The target is a cysteine hydrolase from Coralloluteibacterium. The site is a largely hydrophobic patch formed by a helix and the loop leading into it, with a short strand on one side, charged residues around the rim and the C-terminal tail within reach.

The target sequence is: MPHARIPHTALVVIDMIGDFAFPGGAALARRAQPVAHAIADLKRRLGRHGVPTIYANDNYGHWRSDFRDIVARCGGADSLGAPVVDALRPTSEDYFVIKPRHSAFYGSPLEMLLDSLDVRVLVLAGMAGDRCVLATAADAHMRGFRMLAPADCVLSESAARHRRWQAQLSDAFGTTVLRASQITPARLRRTVHEHERPALRRAPWASTES

The starting design, a minibinder of 75 residues, is: MPNINPADFPSAAALAAHLERQIRQAEAWIREYEALLAAAPPDSLSAQNDRKMIRVLRRMRRRYRAFLRRVRRLM

The two are predicted to dock like this:
Amino acid sequence: MPHARIPHTALVVIDMIGDFAFPGGAALARRAQPVAHAIADLKRRLGRHGVPTIYANDNYGHWRSDFRDIVARCGGADSLGAPVVDALRPTSEDYFVIKPRHSAFYGSPLEMLLDSLDVRVLVLAGMAGDRCVLATAADAHMRGFRMLAPADCVLSESAARHRRWQAQLSDAFGTTVLRASQITPARLRRTVHEHERPALRRAPWASTES
Amino acid sequence: MPNINPADFPSAAALAAHLERQIRQAEAWIREYEALLAAAPPDSLSAQNDRKMIRVLRRMRRRYRAFLRRVRRLM
């Protein structure tokens, strides 16, 4: 059944493609699986309305990795992250950017991609809520984006860390924190209608039409 | 239009310098994705992504260049 398009919106999936090869990683990978399924469900729902998905993923120190190498490494039989990759495997309809550090905007072409897609509203998902997700929300806010963050689509290392990032996003960065089920087409259309990135204001020295 | 607000800059020269930096950054990203594409298996998912990203970045470079030309006329 065809669905009406939701314009100016993107789903950004942060750092979910990983091999979890670090101390404590196995436990975190198991906790990541229900989060990955929640993200996958959200991605499918929003995708029916034309909402693009952008994966923003750390390269894990591999300078020349493209996203195929990251997906193959992290989805392989020996990877603790394989069930997460199986749930979230990128397709040809997705975008993938590599980021070297916490914020998805730092050292990546994310802002240029979002501008080219005419995006104003971001749905933020992935891990970790109090690290890369928090840093990305802060950078997005400073750039004039409006954000929604479904907390069931964000992984945190502990319940305490999970509560803290939610408070920070809502209080400081104008982010609506909610559940994925509350991200409906109607809510997104209303958010887009009510939010514009700061309009291009003419400076006095730029008053003449070209 | 790129989300670059002229009112945030004290002068046409400052905005022009910023646009020049954005063009250089877009060019650096294009080179990066061209290298990734050259190493990617043909018709692979990564080749498709790399082509999409190159198109995006070339589009943004064109927009920045057009904006820079307008700004330079005010200088």
């Amino acid at each position: 059944m065809p669905h009406a398009r939701i314009p100016h919106t993107a789903l950004v999936v942060i750092d979910m493609i990983g091999d979890f090869a670090f101390p404590g990683g196995a436990a975190l990978a198991r906790r990541a699986q229900p989060v990955a399924h929640a993200i996958a469900d959200l991605k499918r729902r929003l995708g029916r309305h034309g909402v693009p998905t952008i994966y923003a993923n750390d390269n894990y120190g591999h300078w020349r990795s493209d996203f195929r190498d990251i997906v193959a490494r992290c989805g392989g039989a020996d990877s603790l992250g394989a069930p997460v990759v199986d749930a979230l495997r990128p397709t040809s309809e997705d975008y993938f950017v590599i980021k070297p550090r916490h914020s998805a905007f730092y050292g990546s072409p994310l802002e240029m991609l979002l501008d080219s897609l005419d995006v104003r509203v971001l749905v933020l998902a992935g891990m970790a809520g109090d690290r890369c997700v928090l840093a990305t929300a802060a950078d997005a806010h400073m750039r004039g984006f409006r954000m929604l963050a479904p907390a069931d689509c964000v992984l945190s290392e502990s319940a305490a860390r999970h509560r803290r990032w939610q408070a920070q996003l809502s209080d400081a960065f104008g982010t609506t924190v909610l559940r994925a089920s509350q991200i409906t087409p109607a809510r997104l259309r209303r958010t887009v209608h009510e939010h514009e990135r700061p309009a291009l204001r003419r400076a006095p020295w730029a008053s003449t039409e070209s | 239009m790129p989300n670059i607000n002229p009112a945030d800059f004290p002068s046409a020269a400052a905005l022009a310098a910023h646009l020049e930096r954005q063009i250089r950054q877009a060019e650096a990203w294009i080179r990066e994705y061209e290298a990734l594409l050259a190493a990617a298996p043909p018709d692979s998912l990564s080749a498709q992504n790399d082509r999409k990203m190159i198109r995006v970045l070339r589009r943004m470079r064109r927009r920045y260049r057009a904006f820079l030309r307008r700004v330079r006329r005010l200088m």

Every structure here is predicted, and every outcome is inferred from those predictions rather than measured.

The binder has an N-terminal loop followed by two helices. Its Trp29, Tyr33 and Met53 gather around target Pro109, while its Ala26, Leu57, Met60 and Tyr64 surround target Met112. The start of the second helix hydrogen bonds to the target's backbone along the strand, and residues from both ends of the binder meet Trp205 in the target's tail. All mutations are in the binder, and each trial is compared with the working design, the best one up to that point.

The first trial puts asparagine in place of Pro2 and histidine in place of Asp8, and the modelled interface is essentially unchanged. Both lie in the N-terminal loop. Proline only grazes target Asp115, whereas Asn2 hydrogen bonds to target Asp118 and, through its backbone, Arg197. His8, however, gives up a salt bridge to target Arg201. Gain and loss may cancel, or neither may matter much. The starting design stays.

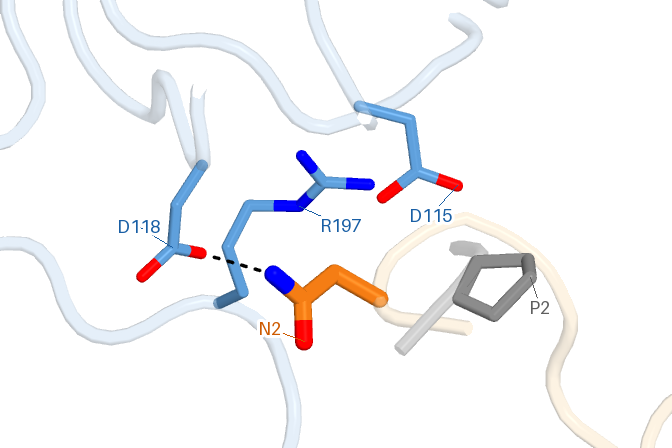
Asparagine (orange) in place of Pro2 (gray), with the old binder laid onto the new pose and target Asp115, Asp118 and Arg197 in blue. In every panel, a dashed line is a polar contact in that particular model; the text follows the consensus of the predictions, so the two can differ.

With phenylalanine in place of Trp29, the modelled interface improves. Either ring reaches from the first helix to lie against target Gly107, Ser108 and Pro109, and elsewhere binder Asn3 loses its packing against target Arg197, so the contacts do not explain the gain. Perhaps the smaller ring fits more easily against this stretch of backbone and proline. Phe29 enters the working design.

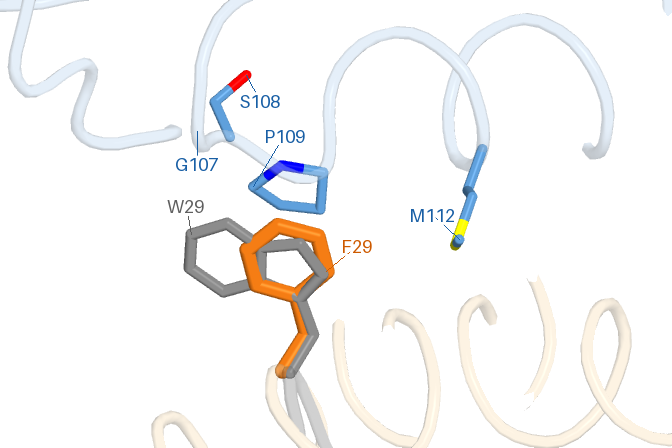
Phenylalanine in place of Trp29, beside target Gly107, Ser108, Pro109 and Met112.

Next come valine in place of Phe29 and arginine in place of Leu57, and the modelled interface deteriorates sharply. The binder can no longer be placed reliably, so there are no new contacts to read. Valine is probably too short to cover target Gly107 through Pro109, and arginine brings a charge where leucine lay against target Met112. Either could be responsible, and neither is kept.

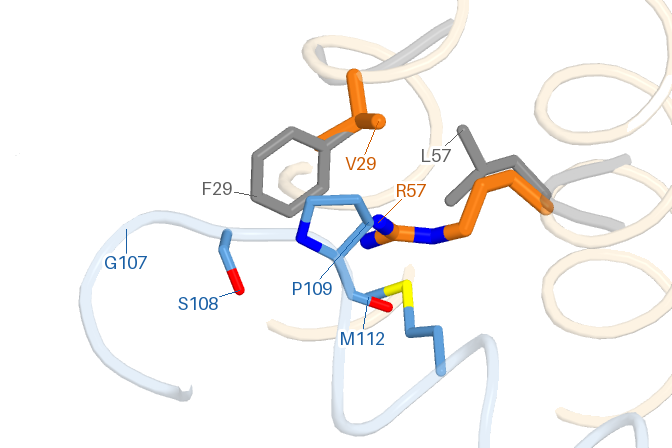
Valine in place of Phe29 and arginine in place of Leu57, laid onto the earlier design's pose beside target Gly107, Ser108, Pro109 and Met112.

Glutamate in place of Asn3, together with asparagine in place of Phe29, makes the modelled interface deteriorate severely. Where neutral Asn3 rested against target Asp115, Glu3 sets a negative charge close to both that residue and target Glu111. Asn29 keeps only a faint touch on target Pro109, and binder Asp50 now approaches target Asp66. Charge repulsion and lost ring packing plausibly both contribute.

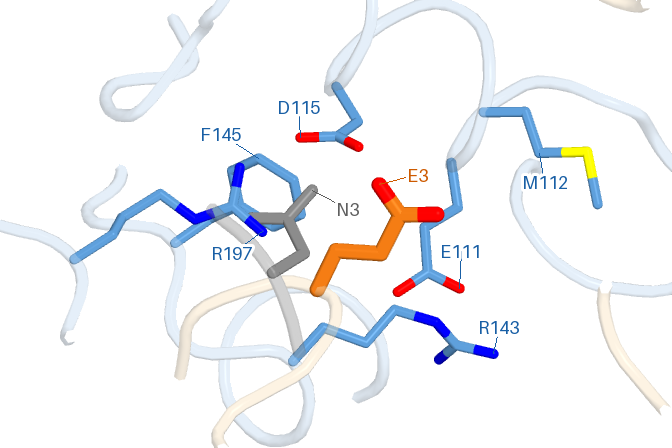
Glutamate in place of Asn3, with target Glu111, Asp115, Arg143 and Arg197 among its neighbours.

A trial with valine in place of Met1 and methionine in place of Phe29 sees the modelled interface deteriorate. The first residue hardly meets the target in either form. Met29 still lies on target Ser108 and Pro109 but misses Gly107, and binder Leu36 comes away from target Asp66. A flexible chain seems to cover this loop less well than a flat ring.

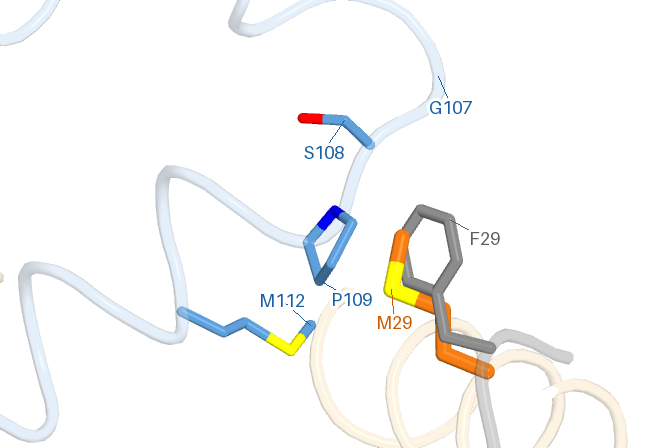
Methionine in place of Phe29, near target Gly107, Ser108, Pro109 and Met112.

With valine in place of Ser11 and proline in place of Leu45, the modelled interface deteriorates greatly. Ser11 has only a marginal contact with target Trp205 to lose. Leu45, early in the second helix, covers target Pro90, Thr91 and Ser92, whereas proline sits against target Phe67. The binder shifts, and its Pro6, Phe9 and Ala12 all lose their hold on Trp205. Proline may reseat the helix, or valine may disturb the loop, and this trial cannot separate the two.

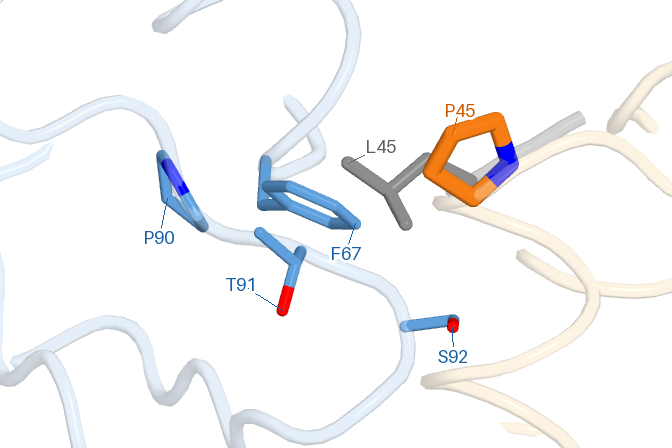
Proline in place of Leu45, with target Phe67, Pro90, Thr91 and Ser92.

Arginine in place of Pro2 is paired with isoleucine in place of Gln22, and the modelled interface deteriorates. Arg2 hydrogen bonds to the backbone of target Gly144, while position 22, in the first helix, still only brushes target Met112. Binder Asn3 gains a hydrogen bond to target Glu111 and binder Arg63 a salt bridge to target Asp115, but binder Gln25 leaves Met112. These changes, mostly gains, do not readily explain the result.

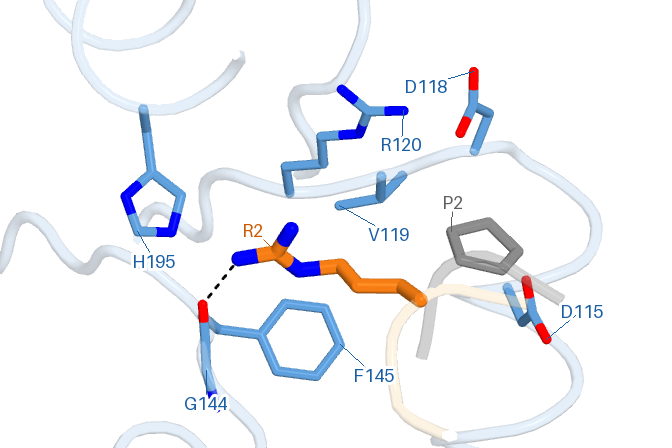
Arginine in place of Pro2, near target Asp115, Asp118, Gly144 and Phe145.

Putting tryptophan in place of Phe29 and asparagine in place of Leu57 causes the modelled interface to deteriorate steeply. Tryptophan keeps the same partners, though it has already proved the less favoured ring. Leu57, in the second helix, rests on target Met112, while Asn57 scarcely reaches it or target Pro109. A short polar amide is probably a poor partner for those nonpolar side chains, adding to the cost of the reversion.

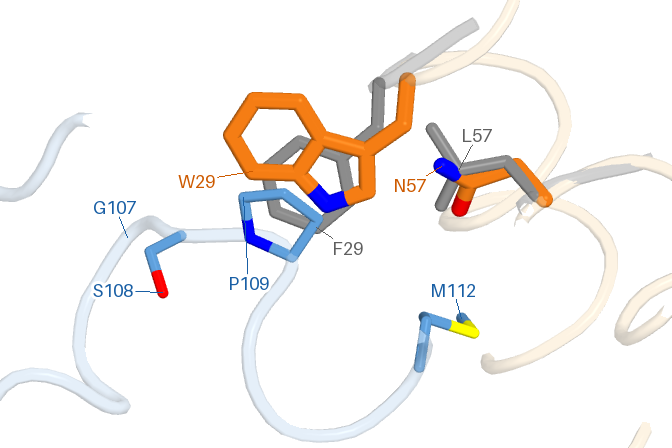
Tryptophan in place of Phe29 and asparagine in place of Leu57, with target Gly107, Ser108, Pro109 and Met112.

The next trial has tyrosine in place of Pro41 and proline in place of Arg63, and the modelled interface deteriorates markedly. Tyr41, in the loop between the helices, leans on target Arg68 as proline did. Pro63 loses arginine's slight contact with target Asp115 and Ser116. Binder Tyr64 gains a hydrogen bond to Asp115, and binder Gln25 slips off target Met112. Proline lacks the backbone NH that a helix needs, so distortion of the second helix is a likely, though unproven, cause.

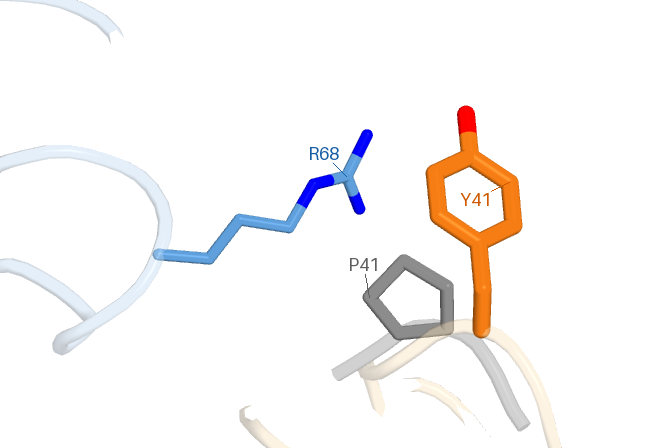
Tyrosine in place of Pro41, beside target Arg68.

Glutamine in place of Pro2 leaves the modelled interface much as it was. Proline skims target Asp115 and Asp118, whereas Gln2 lies against target Arg197 and hydrogen bonds to it through its own backbone. Extra contacts at this probably mobile end seem to count for little, and the working design remains the start with Phe29.

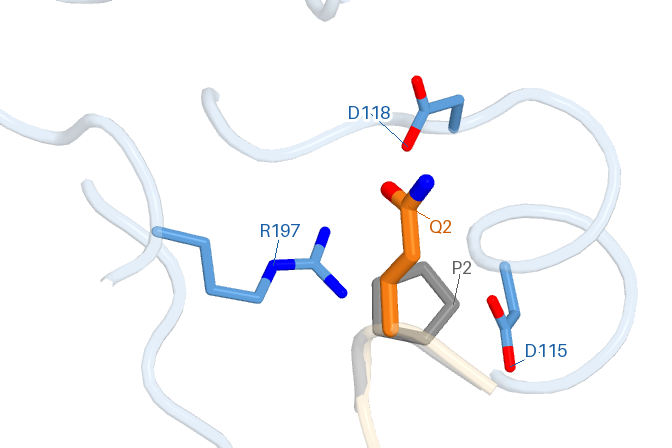
Glutamine in place of Pro2, with target Asp115, Asp118 and Arg197.

Given histidine in place of Leu45 and serine in place of Leu74, the modelled interface deteriorates. His45 keeps target Ser92 but trades Pro90 and Thr91 for Phe67. At the other end of the second helix, Ser74 loses leucine's contact with target Trp205. Each mutation makes a hydrophobic contact residue more polar, and either could account for the decline.

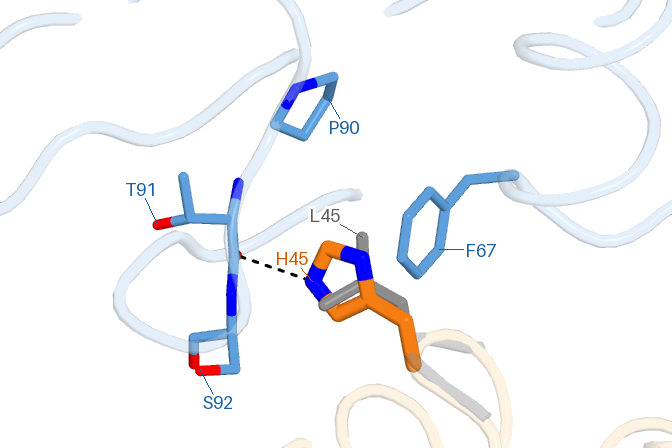
Histidine in place of Leu45, near target Phe67, Pro90, Thr91 and Ser92.

Methionine in place of Phe29 is now tried alone, and the modelled interface deteriorates sharply. Again the contact with target Gly107 disappears, as does that between binder Leu36 and target Asp66. This isolates position 29 and suggests that hydrophobicity without the ring's shape is insufficient. The contacts do not show why the decline was milder alongside Val1.

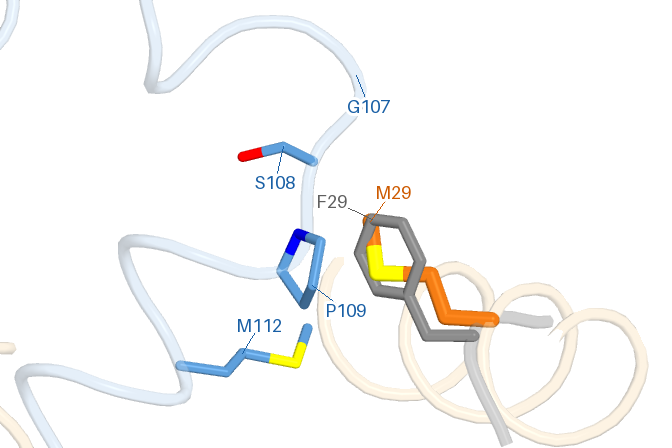
Methionine in place of Phe29, with target Gly107, Ser108, Pro109 and Met112.

With leucine in place of Pro2 and glutamine in place of Glu32, the modelled interface improves. Direct contacts explain little, since Leu2 only grazes target Asp115 and position 32, in the first helix, has no stable partner before or after. Binder Asn3 does gain a hydrogen bond to the backbone of target Arg143. A freer loop or the removal of a negative charge might help, but neither mutation can be credited alone. Both are carried forward.

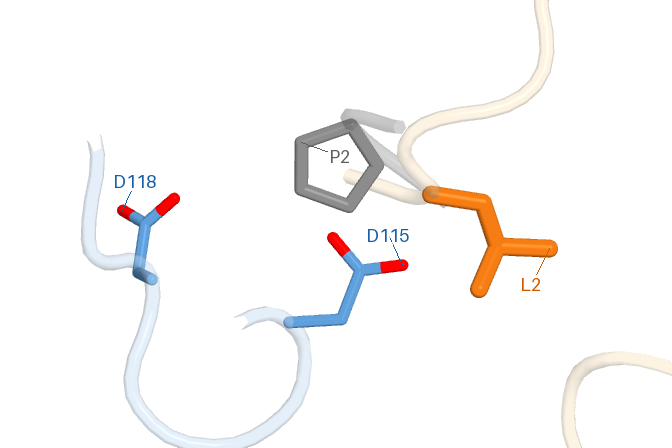
Leucine in place of Pro2, near target Asp115 and Asp118.

Glycine in place of Asn3 follows, and the modelled interface holds about level. Asn3 hydrogen bonds with target Asp115, Arg143 and Arg197, while glycine retains only a glancing contact with Asp115. That network therefore looks dispensable, which also cautions against attributing the previous gain to the Arg143 bond. The working design keeps Asn3.

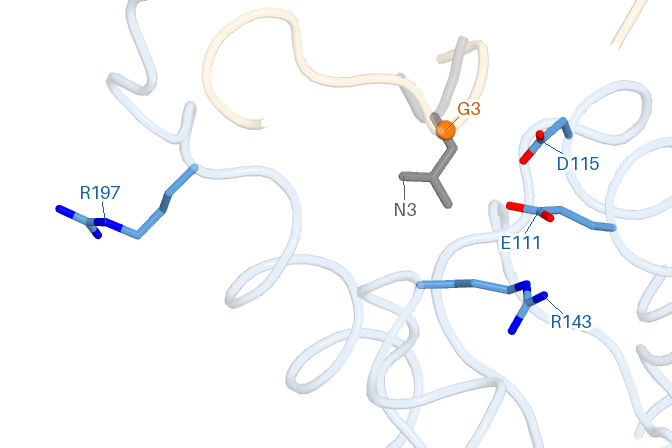
Glycine in place of Asn3, with target Glu111, Asp115, Arg143 and Arg197.

When lysine in place of Gln22 is combined with lysine in place of Arg59, the modelled interface improves. Gln22 hardly reaches target Met112, but Lys22 forms a salt bridge with target Glu111. On the second helix, Lys59 turns arginine's faint contact with target Ser116 into a hydrogen bond to its backbone. Binder Val56 also settles against Ser116, while binder Gln25 leaves Met112. Both lysines seem to suit the polar rim of the patch, though their shares are unresolved, and both join the working design.

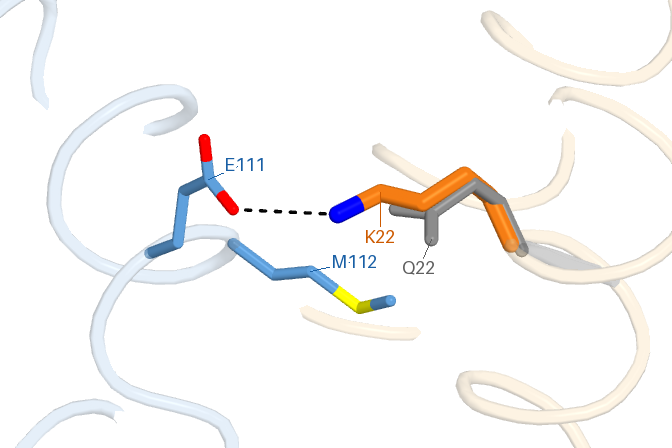
Lysine in place of Gln22, beside target Glu111 and Met112.

Phenylalanine in place of Leu57 and phenylalanine in place of Tyr64 together make the modelled interface deteriorate. Phe57 reaches target Pro109 as well as Met112, and binder Gln25 returns to Met112. However, binder Phe29 loses target Gly107 and binder Met53 loses target Val97, suggesting that the larger side chain crowds its neighbours. Phe64, lacking tyrosine's hydroxyl, loosens from Met112 to a light touch on it and target Asp115, which may also contribute.

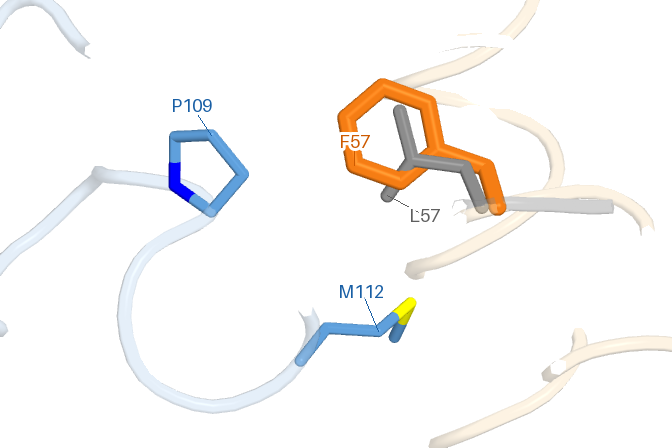
Phenylalanine in place of Leu57, beside target Pro109 and Met112.

With methionine in place of Phe9 and lysine in place of Phe29, the modelled interface deteriorates severely. Met9 lies against target Trp205 but lacks the backbone hydrogen bond that Phe9 made to it. Lys29 stretches along target Ser108 and Pro109 and hydrogen bonds to the Gly107 backbone. The binder shifts, its Pro6 and Ala12 leave Trp205, and its Asn3 loses the bond to target Arg143. The new polar contact apparently cannot make up for the missing rings.

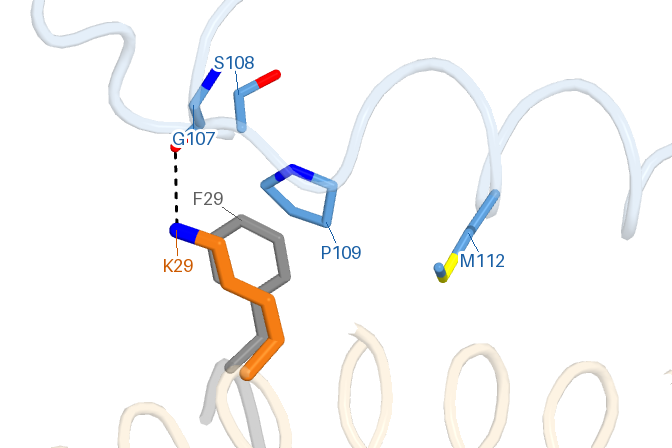
Lysine in place of Phe29, near target Gly107, Ser108, Pro109 and Met112.

The best design overall carries Leu2, Lys22, Phe29, Gln32 and Lys59. Its modelled interface is greatly improved over the start and is predicted with confidence.

Its sequence is: MLNINPADFPSAAALAAHLERKIRQAEAFIRQYEALLAAAPPDSLSAQNDRKMIRVLRKMRRRYRAFLRRVRRLM

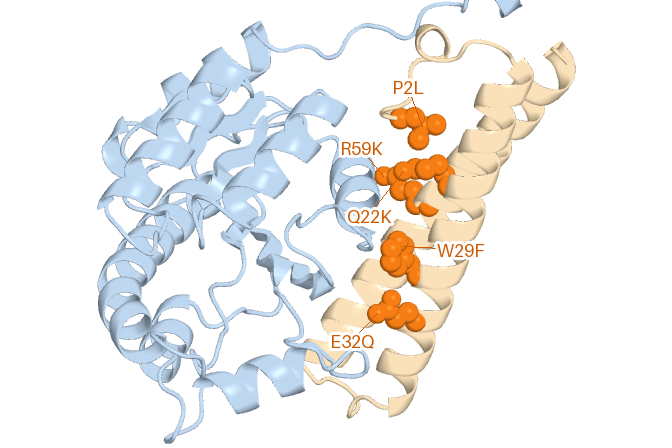
The whole final complex, with the target pale blue, the binder pale orange and the side chains that differ from the start as orange spheres.

Against this target, the predictions favour an aromatic ring at binder position 29, phenylalanine ahead of tryptophan, lying across target Gly107, Ser108 and Pro109. Beside it they favour a moderately sized hydrophobe, Leu57, against target Met112, and a leucine at binder position 45 near target Thr91 and Ser92, although both were only changed alongside other mutations. Binder Tyr33, Met53, Val56 and Met60 complete the central packing, and binder Asn49 and Lys52 hydrogen bond to the target's backbone in and beside the strand, but none of these was varied. At the rim, the favoured pair is binder Lys22 facing target Glu111 and binder Lys59 facing the backbone of target Ser116. The grip of binder Pro6, Phe9 and Ala12 on target Trp205 looks worth preserving, whereas extra hydrogen bonds from positions 2 and 3 offer little. The predictions argue most directly against a nonaromatic residue at 29 and, on the evidence of paired mutations, against polar or bulky residues at 57, acidic side chains near target Glu111 and Asp115, and proline in the second helix.